Designing a nanobody against a Rubrobacter DUF6883 protein

The target is the DUF6883 domain-containing protein from Rubrobacter.

Target sequence: MGTGEPHPRSLPNYEAALLPEGKVRYPLRHPTKHHPFATLGFSEERGNWRELRAEIVEALPVHPATFRESTEWGRVYYVDIVIDGPAGKAAPARTGWIYLYGEDFRRLTTLYVKTTQWRRWEREGRI

Starting nanobody, numbered sequentially rather than by an antibody scheme: QVQLQESGGGLVQAGGSLRLSCAASGSTYTLDYMGWYRQAPGKEREQVAGIWDDGETSYADSVKGRFTISRDNDTVYLQMNSLKPEDTAVYYCAAMQESEDEDGHLTFYWGQGTQVTVSS

The two are predicted to dock like this:
């Protein structure tokens, strides 16, 4: 197995991925989506969205991307990752990416903790 | 339930200018992305310009330096200068929004289109 090599099906052009501050912070400000991030130790109060962004960036080459759909606008991919938080907990999360036709990079559009999967993993002792 | 209303199209001489406007209604939240696409007869629809909710912009190579996109909340504008006959097309306003549900689905909206005709 190749250590340090990107996953063979990683997000295309992941080195050029854009993660706008607003998209990374959005779930932290969201009335309900913020709860699992807070459990991991990410919150607006702590101001640590940059650490969350770093976790996502570091995960892109490690996990496969799943092509979701082609639209008239572009291609949509998901990359499901595991986020290790500063509270010493880890959780599965989905990141969503769009490649608009006419642009040469991926932009983060979606970020949430997969709470149903997280609860199942905890029950099973897998996380 | 987001509706997009374009205005500002018309007939103009080559070298002239037009300004397109598109107002979005029915959105509870600021739209993540707004932009303009165009389609000439017999051709595929292509991106012209786009602007994200954080102000980041993008342009097709064919319009860089001539077109300027700008945004005021959920109204987007396209200033088109130095128009050429090859800019003739139906121009569509477009918008994208991440849904509020836990799955984070993306929803895409299109306007009805406005005709731009550039005569030589």
């Amino acid at each position: 197995m190749g250590t340090g090599e990107p996953h063979p099906r990683s997000l295309p052009n992941y080195e050029a991925a854009l993660l706008p501050e607003g998209k990374v912070r959005y779930p932290l400000r969201h009335p309900t989506k913020h709860h699992p991030f807070a459990t991991l130790g990410f919150s607006e109060e702590r101001g640590n969205w940059r650490e969350l962004r770093a976790e996502i960036v570091e995960a892109l080459p490690v996990h496969p991307a799943t092509f979701r759909e082609s639209t008239e606008w572009g291609r949509v991919y998901y990359v499901d990752i595991v986020i290790d938080g500063p509270a010493g907990k880890a959780a599965p999360a989905r990141t969503g990416w769009i490649y608009l036709y006419g642009e040469d990079f991926r932009r983060l559009t979606t970020l949430y903790v997969k709470t149903t999967q997280w609860r199942r993993w905890e029950r099973e002792g897998r996380i | 339930q987001v509706q997009l209303q374009e205005s500002g199209g018309g007939l103009v001489q080559a070298g002239g200018s037009l300004r397109l406007s598109c107002a979005a209604s029915g959105s509870t939240y600021t739209l993540d992305y707004m932009g303009w696409y165009r389609q000439a007869p017999g051709k595929e629809r292509e991106q012209v310009a786009g602007i994200w909710d954080d102000g980041e912009t993008s342009y097709a190579d064919s319009v860089k330096g001539r077109f300027t996109i700008s945004r005021d909340n959920d109204t987007v504008y396209l200033q088109m200068n130095s128009l050429k006959p090859e800019d003739t097309a139906v121009y569509y306003c477009a918008a994208m929004q991440e849904s509020e549900d836990e799955d984070g689905h993306l929803t895409f909206y299109w306007g009805q289109g406005t005709q731009v005709t550039v005569s030589s």

Every structure and every effect on binding described here is a computer prediction, not a measurement.

1. What does E100Q/D101E do in the binder's CDR3 loop? The modelled interaction stays about the same. The edits remove one negative charge and lengthen the acidic side chain next door, but neither the mutant nor the starting nanobody can be placed reliably on the target. The starting sequence remains the best design so far.

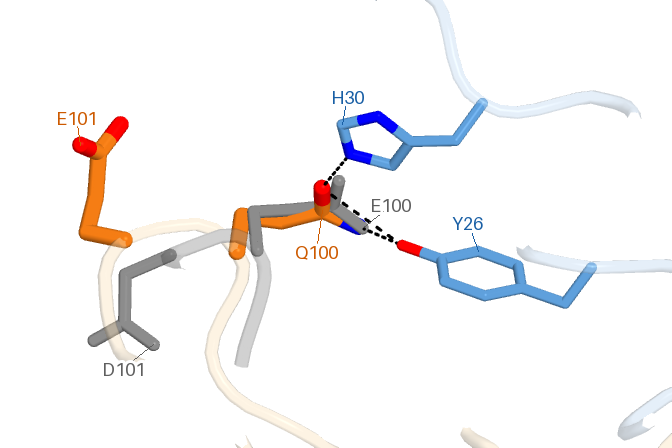
E100Q/D101E near target Y26 and H30, with old side chains in gray, new ones in orange and target residues in blue. The close-ups each come from a single predicted structure, whose polar contacts are dashed; a bond that most other predictions lack is treated as absent in the text.

2. Does Y29L, in CDR1, make a difference? The predicted interaction is essentially unchanged. Trading an aromatic ring for a smaller aliphatic side chain leaves the binder's placement uncertain, and the edit is not kept.

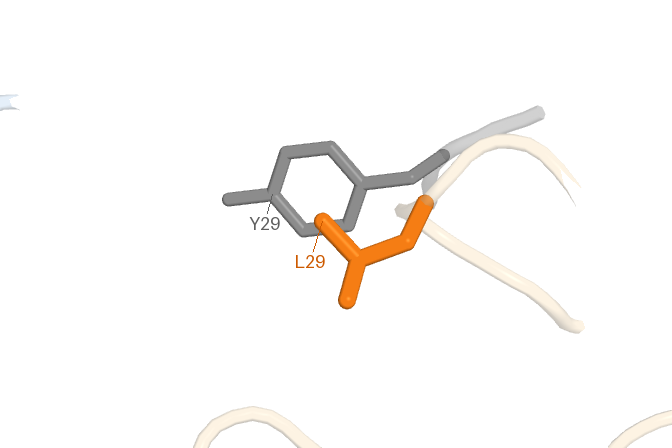
Y29L, with no target residue near enough to be drawn.

3. How does D32Q/L106P fare? The modelled interaction gets weaker, so both edits are dropped. CDR1 loses a charge, while CDR3 exchanges a leucine for a proline that restricts its backbone. With no dependable arrangement before or after, contacts cannot explain the decline.

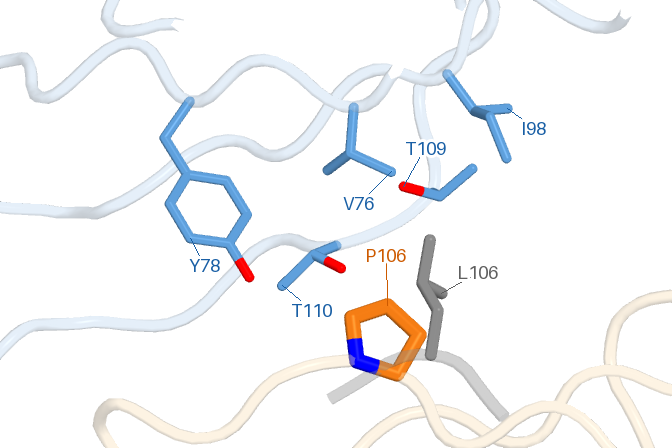
L106P with target V76, Y78, I98, T109 and T110.

4. What comes of S58T in CDR2? It has no appreciable effect on the modelled interaction. Threonine keeps the hydroxyl and adds a methyl group, but the binder still finds no definite position on the target. Serine stays.

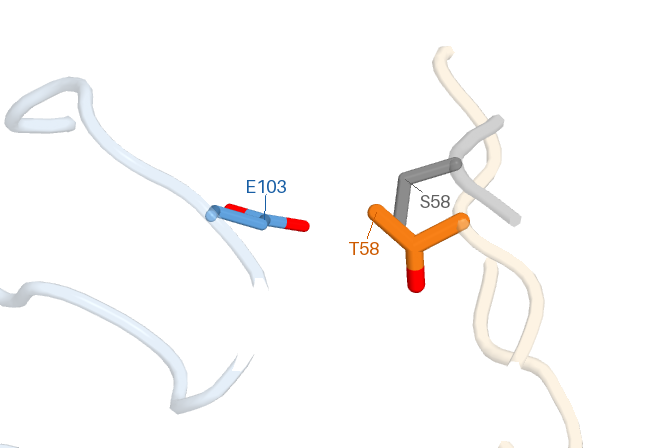
S58T beside target E103.

5. What happens with Y33R in CDR1? The modelled interaction gets much stronger, and this mutant becomes the best design so far. The binder now takes up a credible position, with its R33 lying against target W73 and L100. Arginine plausibly suits this spot because its long stem can cover hydrophobic groups, while its positive tip complements the nearby target E103.

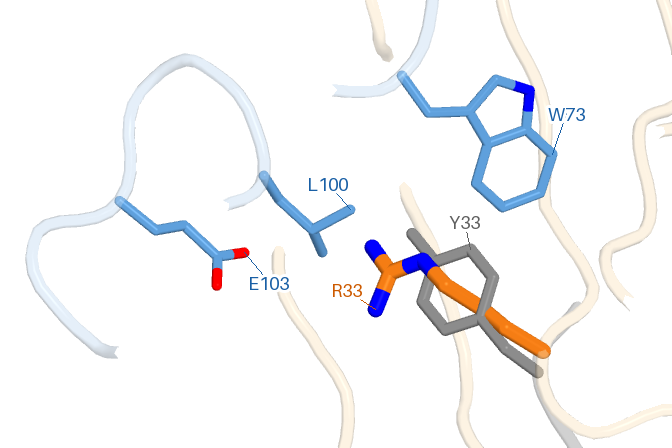
Y33R with target W73, L100 and E103.

6. With R33 in place, what does L106I do in CDR3? It weakens the predicted interaction, and leucine is retained. Binder L106 rests on target V76 and T109, whereas isoleucine keeps only T109. Branching closer to the backbone seems to fit this surface less well, and a new hydrogen bond from the backbone of binder E100 to target K33 does not make up the difference.

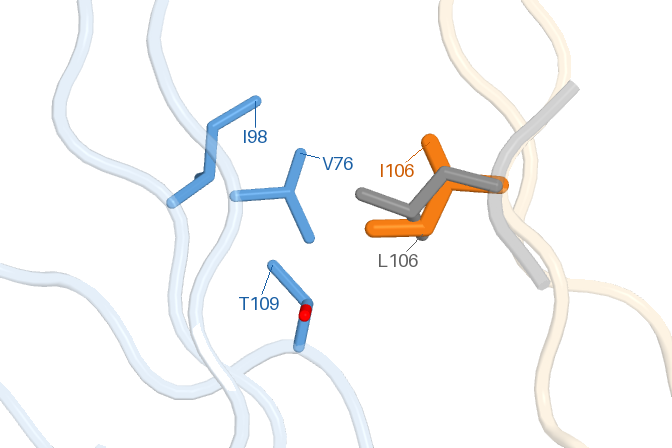
L106I with target V76, I98 and T109.

7. What is the effect of S58R/G104M, spanning CDR2 and CDR3? The modelled interaction becomes far weaker, and the mutant is discarded. Beforehand, binder S58 hydrogen-bonds to target E103, and the backbone of binder G104 to target T110. Afterwards, the binder has no reliable placement. Either larger side chain could crowd a close polar contact, but their effects cannot be separated.

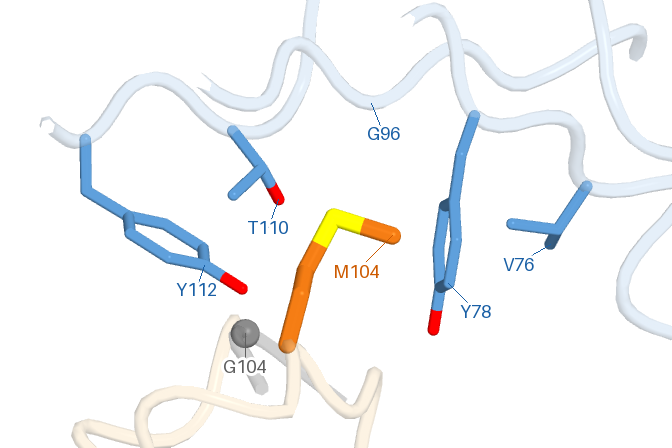
G104M among target V76, Y78, G96, T110 and Y112.

8. What follows when D32Y/E98V replaces an acidic residue in both CDR1 and CDR3? The modelled interaction gets stronger, making this the best design so far. Both original residues form salt bridges with target K23. The new Y32 instead lies against target K23 and T109 and hydrogen-bonds to target R107 and the backbone of L108, while V98 only grazes K23 and T109. Elsewhere, binder R33 gains a salt bridge to target E103, binder M96 meets target I98, and binder E100 settles against target Y26. Tyrosine's mix of packing and hydrogen bonding may outweigh the lost charge pairs, though neither edit is tested alone.

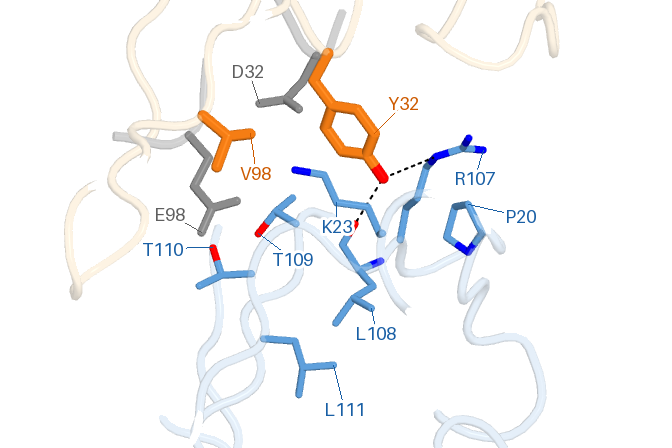
D32Y/E98V with target residues including K23, R107, L108 and T109.

9. How does the design respond to E56Y in CDR2? Its predicted interaction weakens, so glutamate stays. Binder E56 forms a salt bridge with target R107, which tyrosine exchanges for packing against target F105. The hydrogen bonds from binder Y32 to target R107 and from binder E100 to target Y26 also disappear, although E100 gains a salt bridge to target K23. The polar contacts around R107 appear to be worth more than the added aromatic contact.

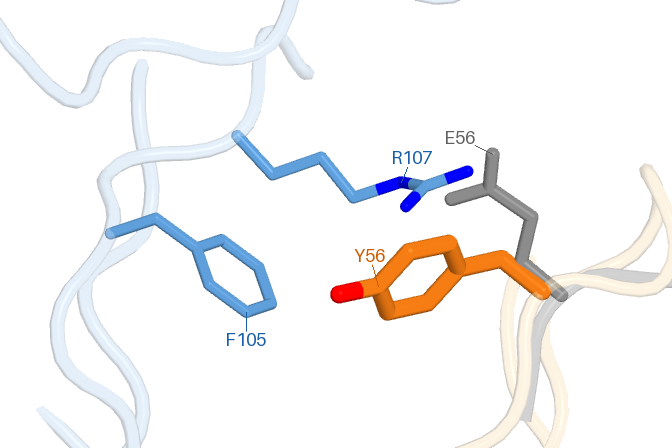
E56Y beside target F105 and R107.

10. What about M96Y/D103P, both in CDR3? The modelled interaction is much weaker, and neither edit is carried forward. In the best design so far, binder M96 nestles against target W73 and I98, and the backbone of binder D103 hydrogen-bonds to target Y78. The mutant can no longer be positioned with confidence. A rigid ring may not fit where flexible methionine does, or proline may distort the loop, or both.

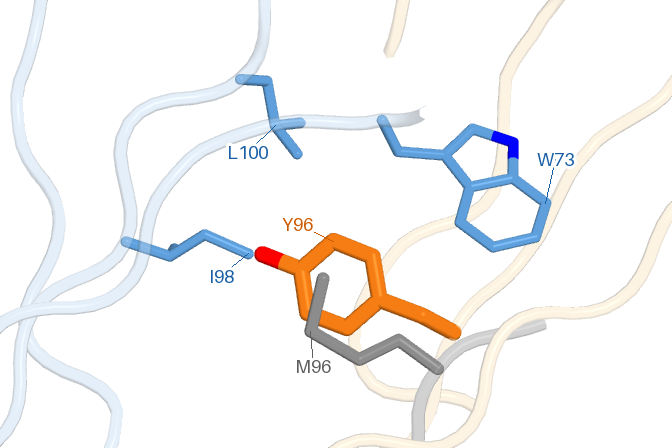
M96Y with target W73, I98 and L100.

11. Where does R33K/D101Y, in CDR1 and CDR3, lead? It gives a weaker modelled interaction and is set aside. Lysine still lies against target W73 and L100 but lacks arginine's salt bridge to target E103, suggesting that positive charge alone does not secure that pairing. Binder Y101 makes no lasting contact, whereas the D101 backbone hydrogen-bonds to target K33. Binder W110 also loses its packing against target E72, while binder D103 picks up target Y112. Either edit could be responsible.

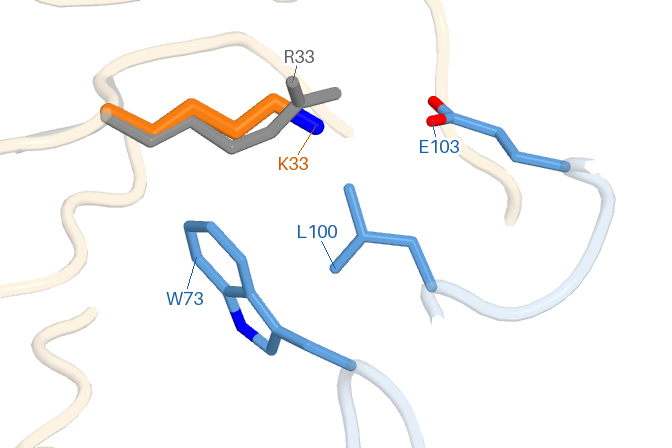
R33K with target W73, L100 and E103.

12. What does R33F do on its own? The predicted interaction gets weaker, and arginine is kept. Phenylalanine preserves the contact with target W73 and L100 but cannot form a salt bridge with target E103. Taken with the tyrosine and lysine variants, this suggests that the position favors packing combined with the reach and hydrogen-bonding geometry of arginine's charged tip.

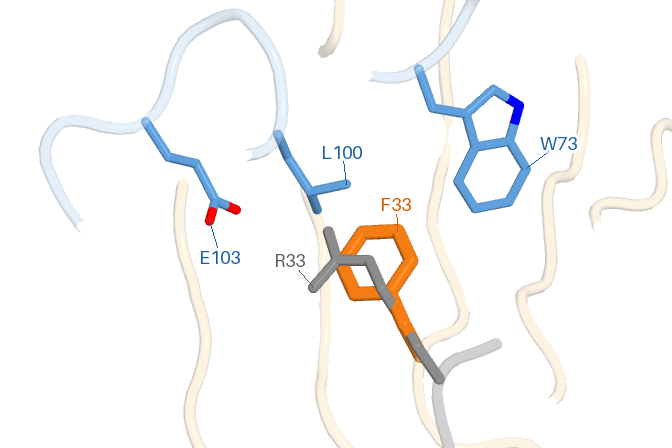
R33F with target W73, L100 and E103.

13. How does Y32T/F108Y, in CDR1 and CDR3, turn out? The modelled interaction weakens sharply, and the mutant, whose placement becomes uncertain, is dropped. Threonine is probably too short to reproduce the contacts of binder Y32 with target K23, R107, L108 and T109. Binder F108 sits against target T71, W73 and I98, where an added hydroxyl might be hard to accommodate. The loss cannot be assigned to one edit.

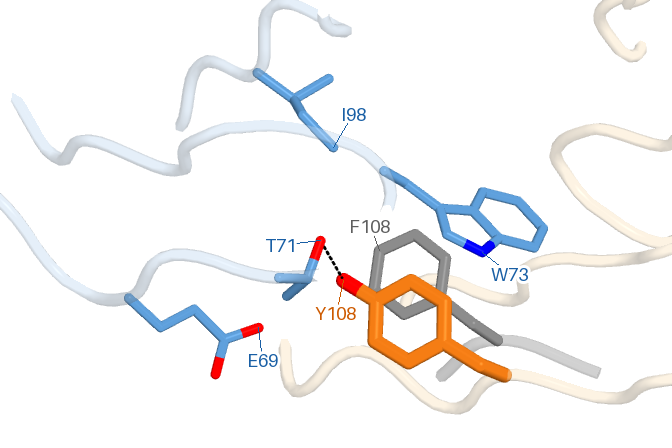
F108Y among target E69, T71, W73 and I98.

14. What does G104D/T107S change in CDR3? The modelled interaction grows stronger, and the mutant takes over as the best design so far. Binder G104 only brushes target T110. Aspartate packs against that residue, hydrogen-bonds to it through its own backbone, and adds a salt bridge to target K33 and a hydrogen bond to the backbone of target L111. Binder D103 also gains contact with target Y112, while binder E100 loses a hydrogen bond to target Y26. Binder position 107 has no consistent target contact before or after, so G104D is the likelier contributor, though it is not isolated.

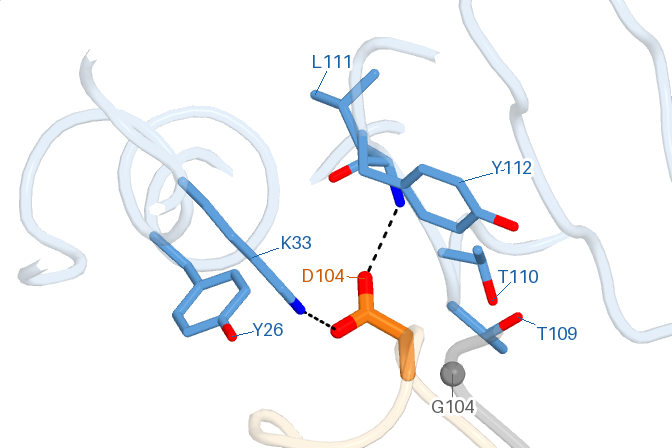
G104D with target residues including K33, T110, L111 and Y112.

15. What results from D101E/H105G in the same loop? A much weaker predicted interaction follows, and both edits are left behind. Neither original residue has a steady hold on the target. In the mutant, E101 only skims target Y26 and K33, and G105 makes no stable contact. Yet binder D104 loses its salt bridge to target K33, which pairs with binder D103 instead, along with its packing and backbone hydrogen bond to target T110. The effect looks indirect, perhaps because glycine loosens the loop next to D104.

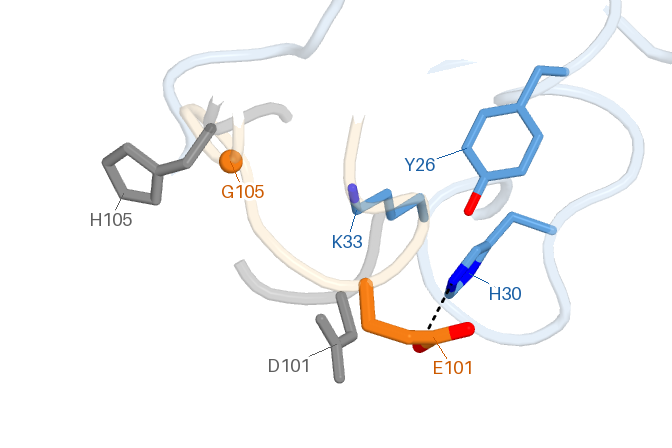
D101E/H105G near target Y26, H30 and K33.

16. And what does H105G/F108M do in CDR3? The modelled interaction again gets far weaker, and the mutant is not kept. Methionine retains phenylalanine's contacts with target T71 and W73 but misses I98, while binder framework residue Q47 gains a hydrogen bond to target E103. Binder D104 loses the same contacts with target K33 and T110 as in the previous mutant. That repetition points to the shared H105G edit, although F108M may add a cost of its own.

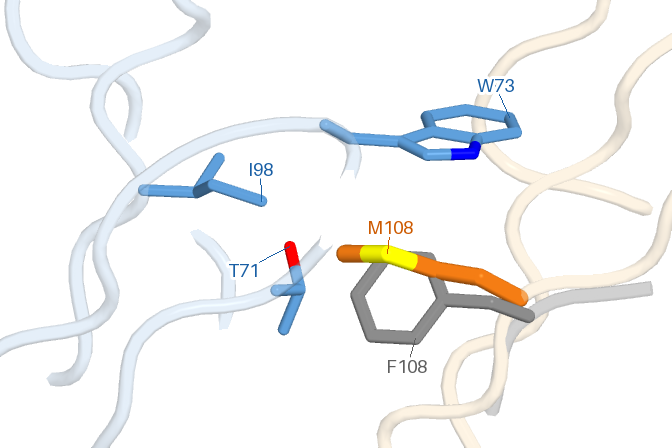
F108M with target T71, W73 and I98.

The best design overall is mutant 14, which carries D32Y/Y33R/E98V/G104D/T107S. Its modelled interaction is far stronger than that of the starting nanobody, and its interface is predicted with moderate confidence.

Final sequence: QVQLQESGGGLVQAGGSLRLSCAASGSTYTLYRMGWYRQAPGKEREQVAGIWDDGETSYADSVKGRFTISRDNDTVYLQMNSLKPEDTAVYYCAAMQVSEDEDDHLSFYWGQGTQVTVSS

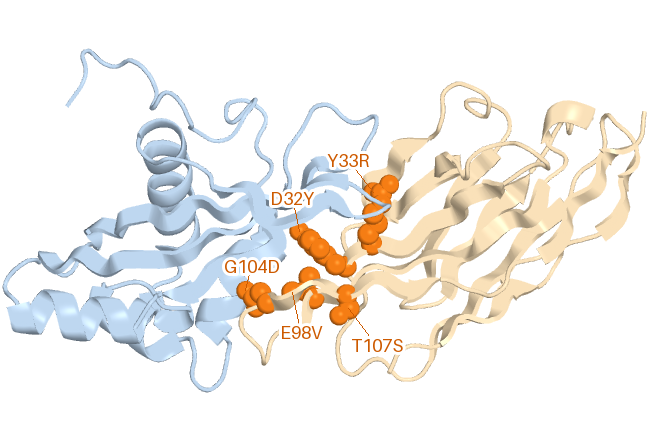
The whole final complex, with the target in pale blue, the binder in pale orange and side chains that differ from the start as orange spheres.

What does this target want from a binder? The predictions favor covering target W73 and its hydrophobic neighbors I98 and L100, a job shared by binder R33, Y37, W52, A94, M96, F108 and W110. Arginine at binder position 33 has the clearest support, since it can pack there while reaching target E103. Nearby, leucine suits binder position 106 better than isoleucine, spanning target V76 and T109.

Around that patch, the predictions favor well-placed polar groups. These include tyrosine at binder position 32 against target K23 and R107, acidic residues at binder positions 54 and 56 near target R107, and serine at binder position 58 facing target E103. Aspartate at binder position 104 ties target K33 to the strand containing T110 and L111. The support for binder Y32 and D104 comes from paired edits, so it is less direct.

The predictions argue against replacing binder R33 or E56 with an aromatic ring. They also disfavor the pairs that put proline into CDR3, enlarge binder positions 58 and 104 together, or alter binder M96 or F108. Glycine at binder position 105 is probably best avoided too, because a residue with no steady target contact may still hold its neighbor in place.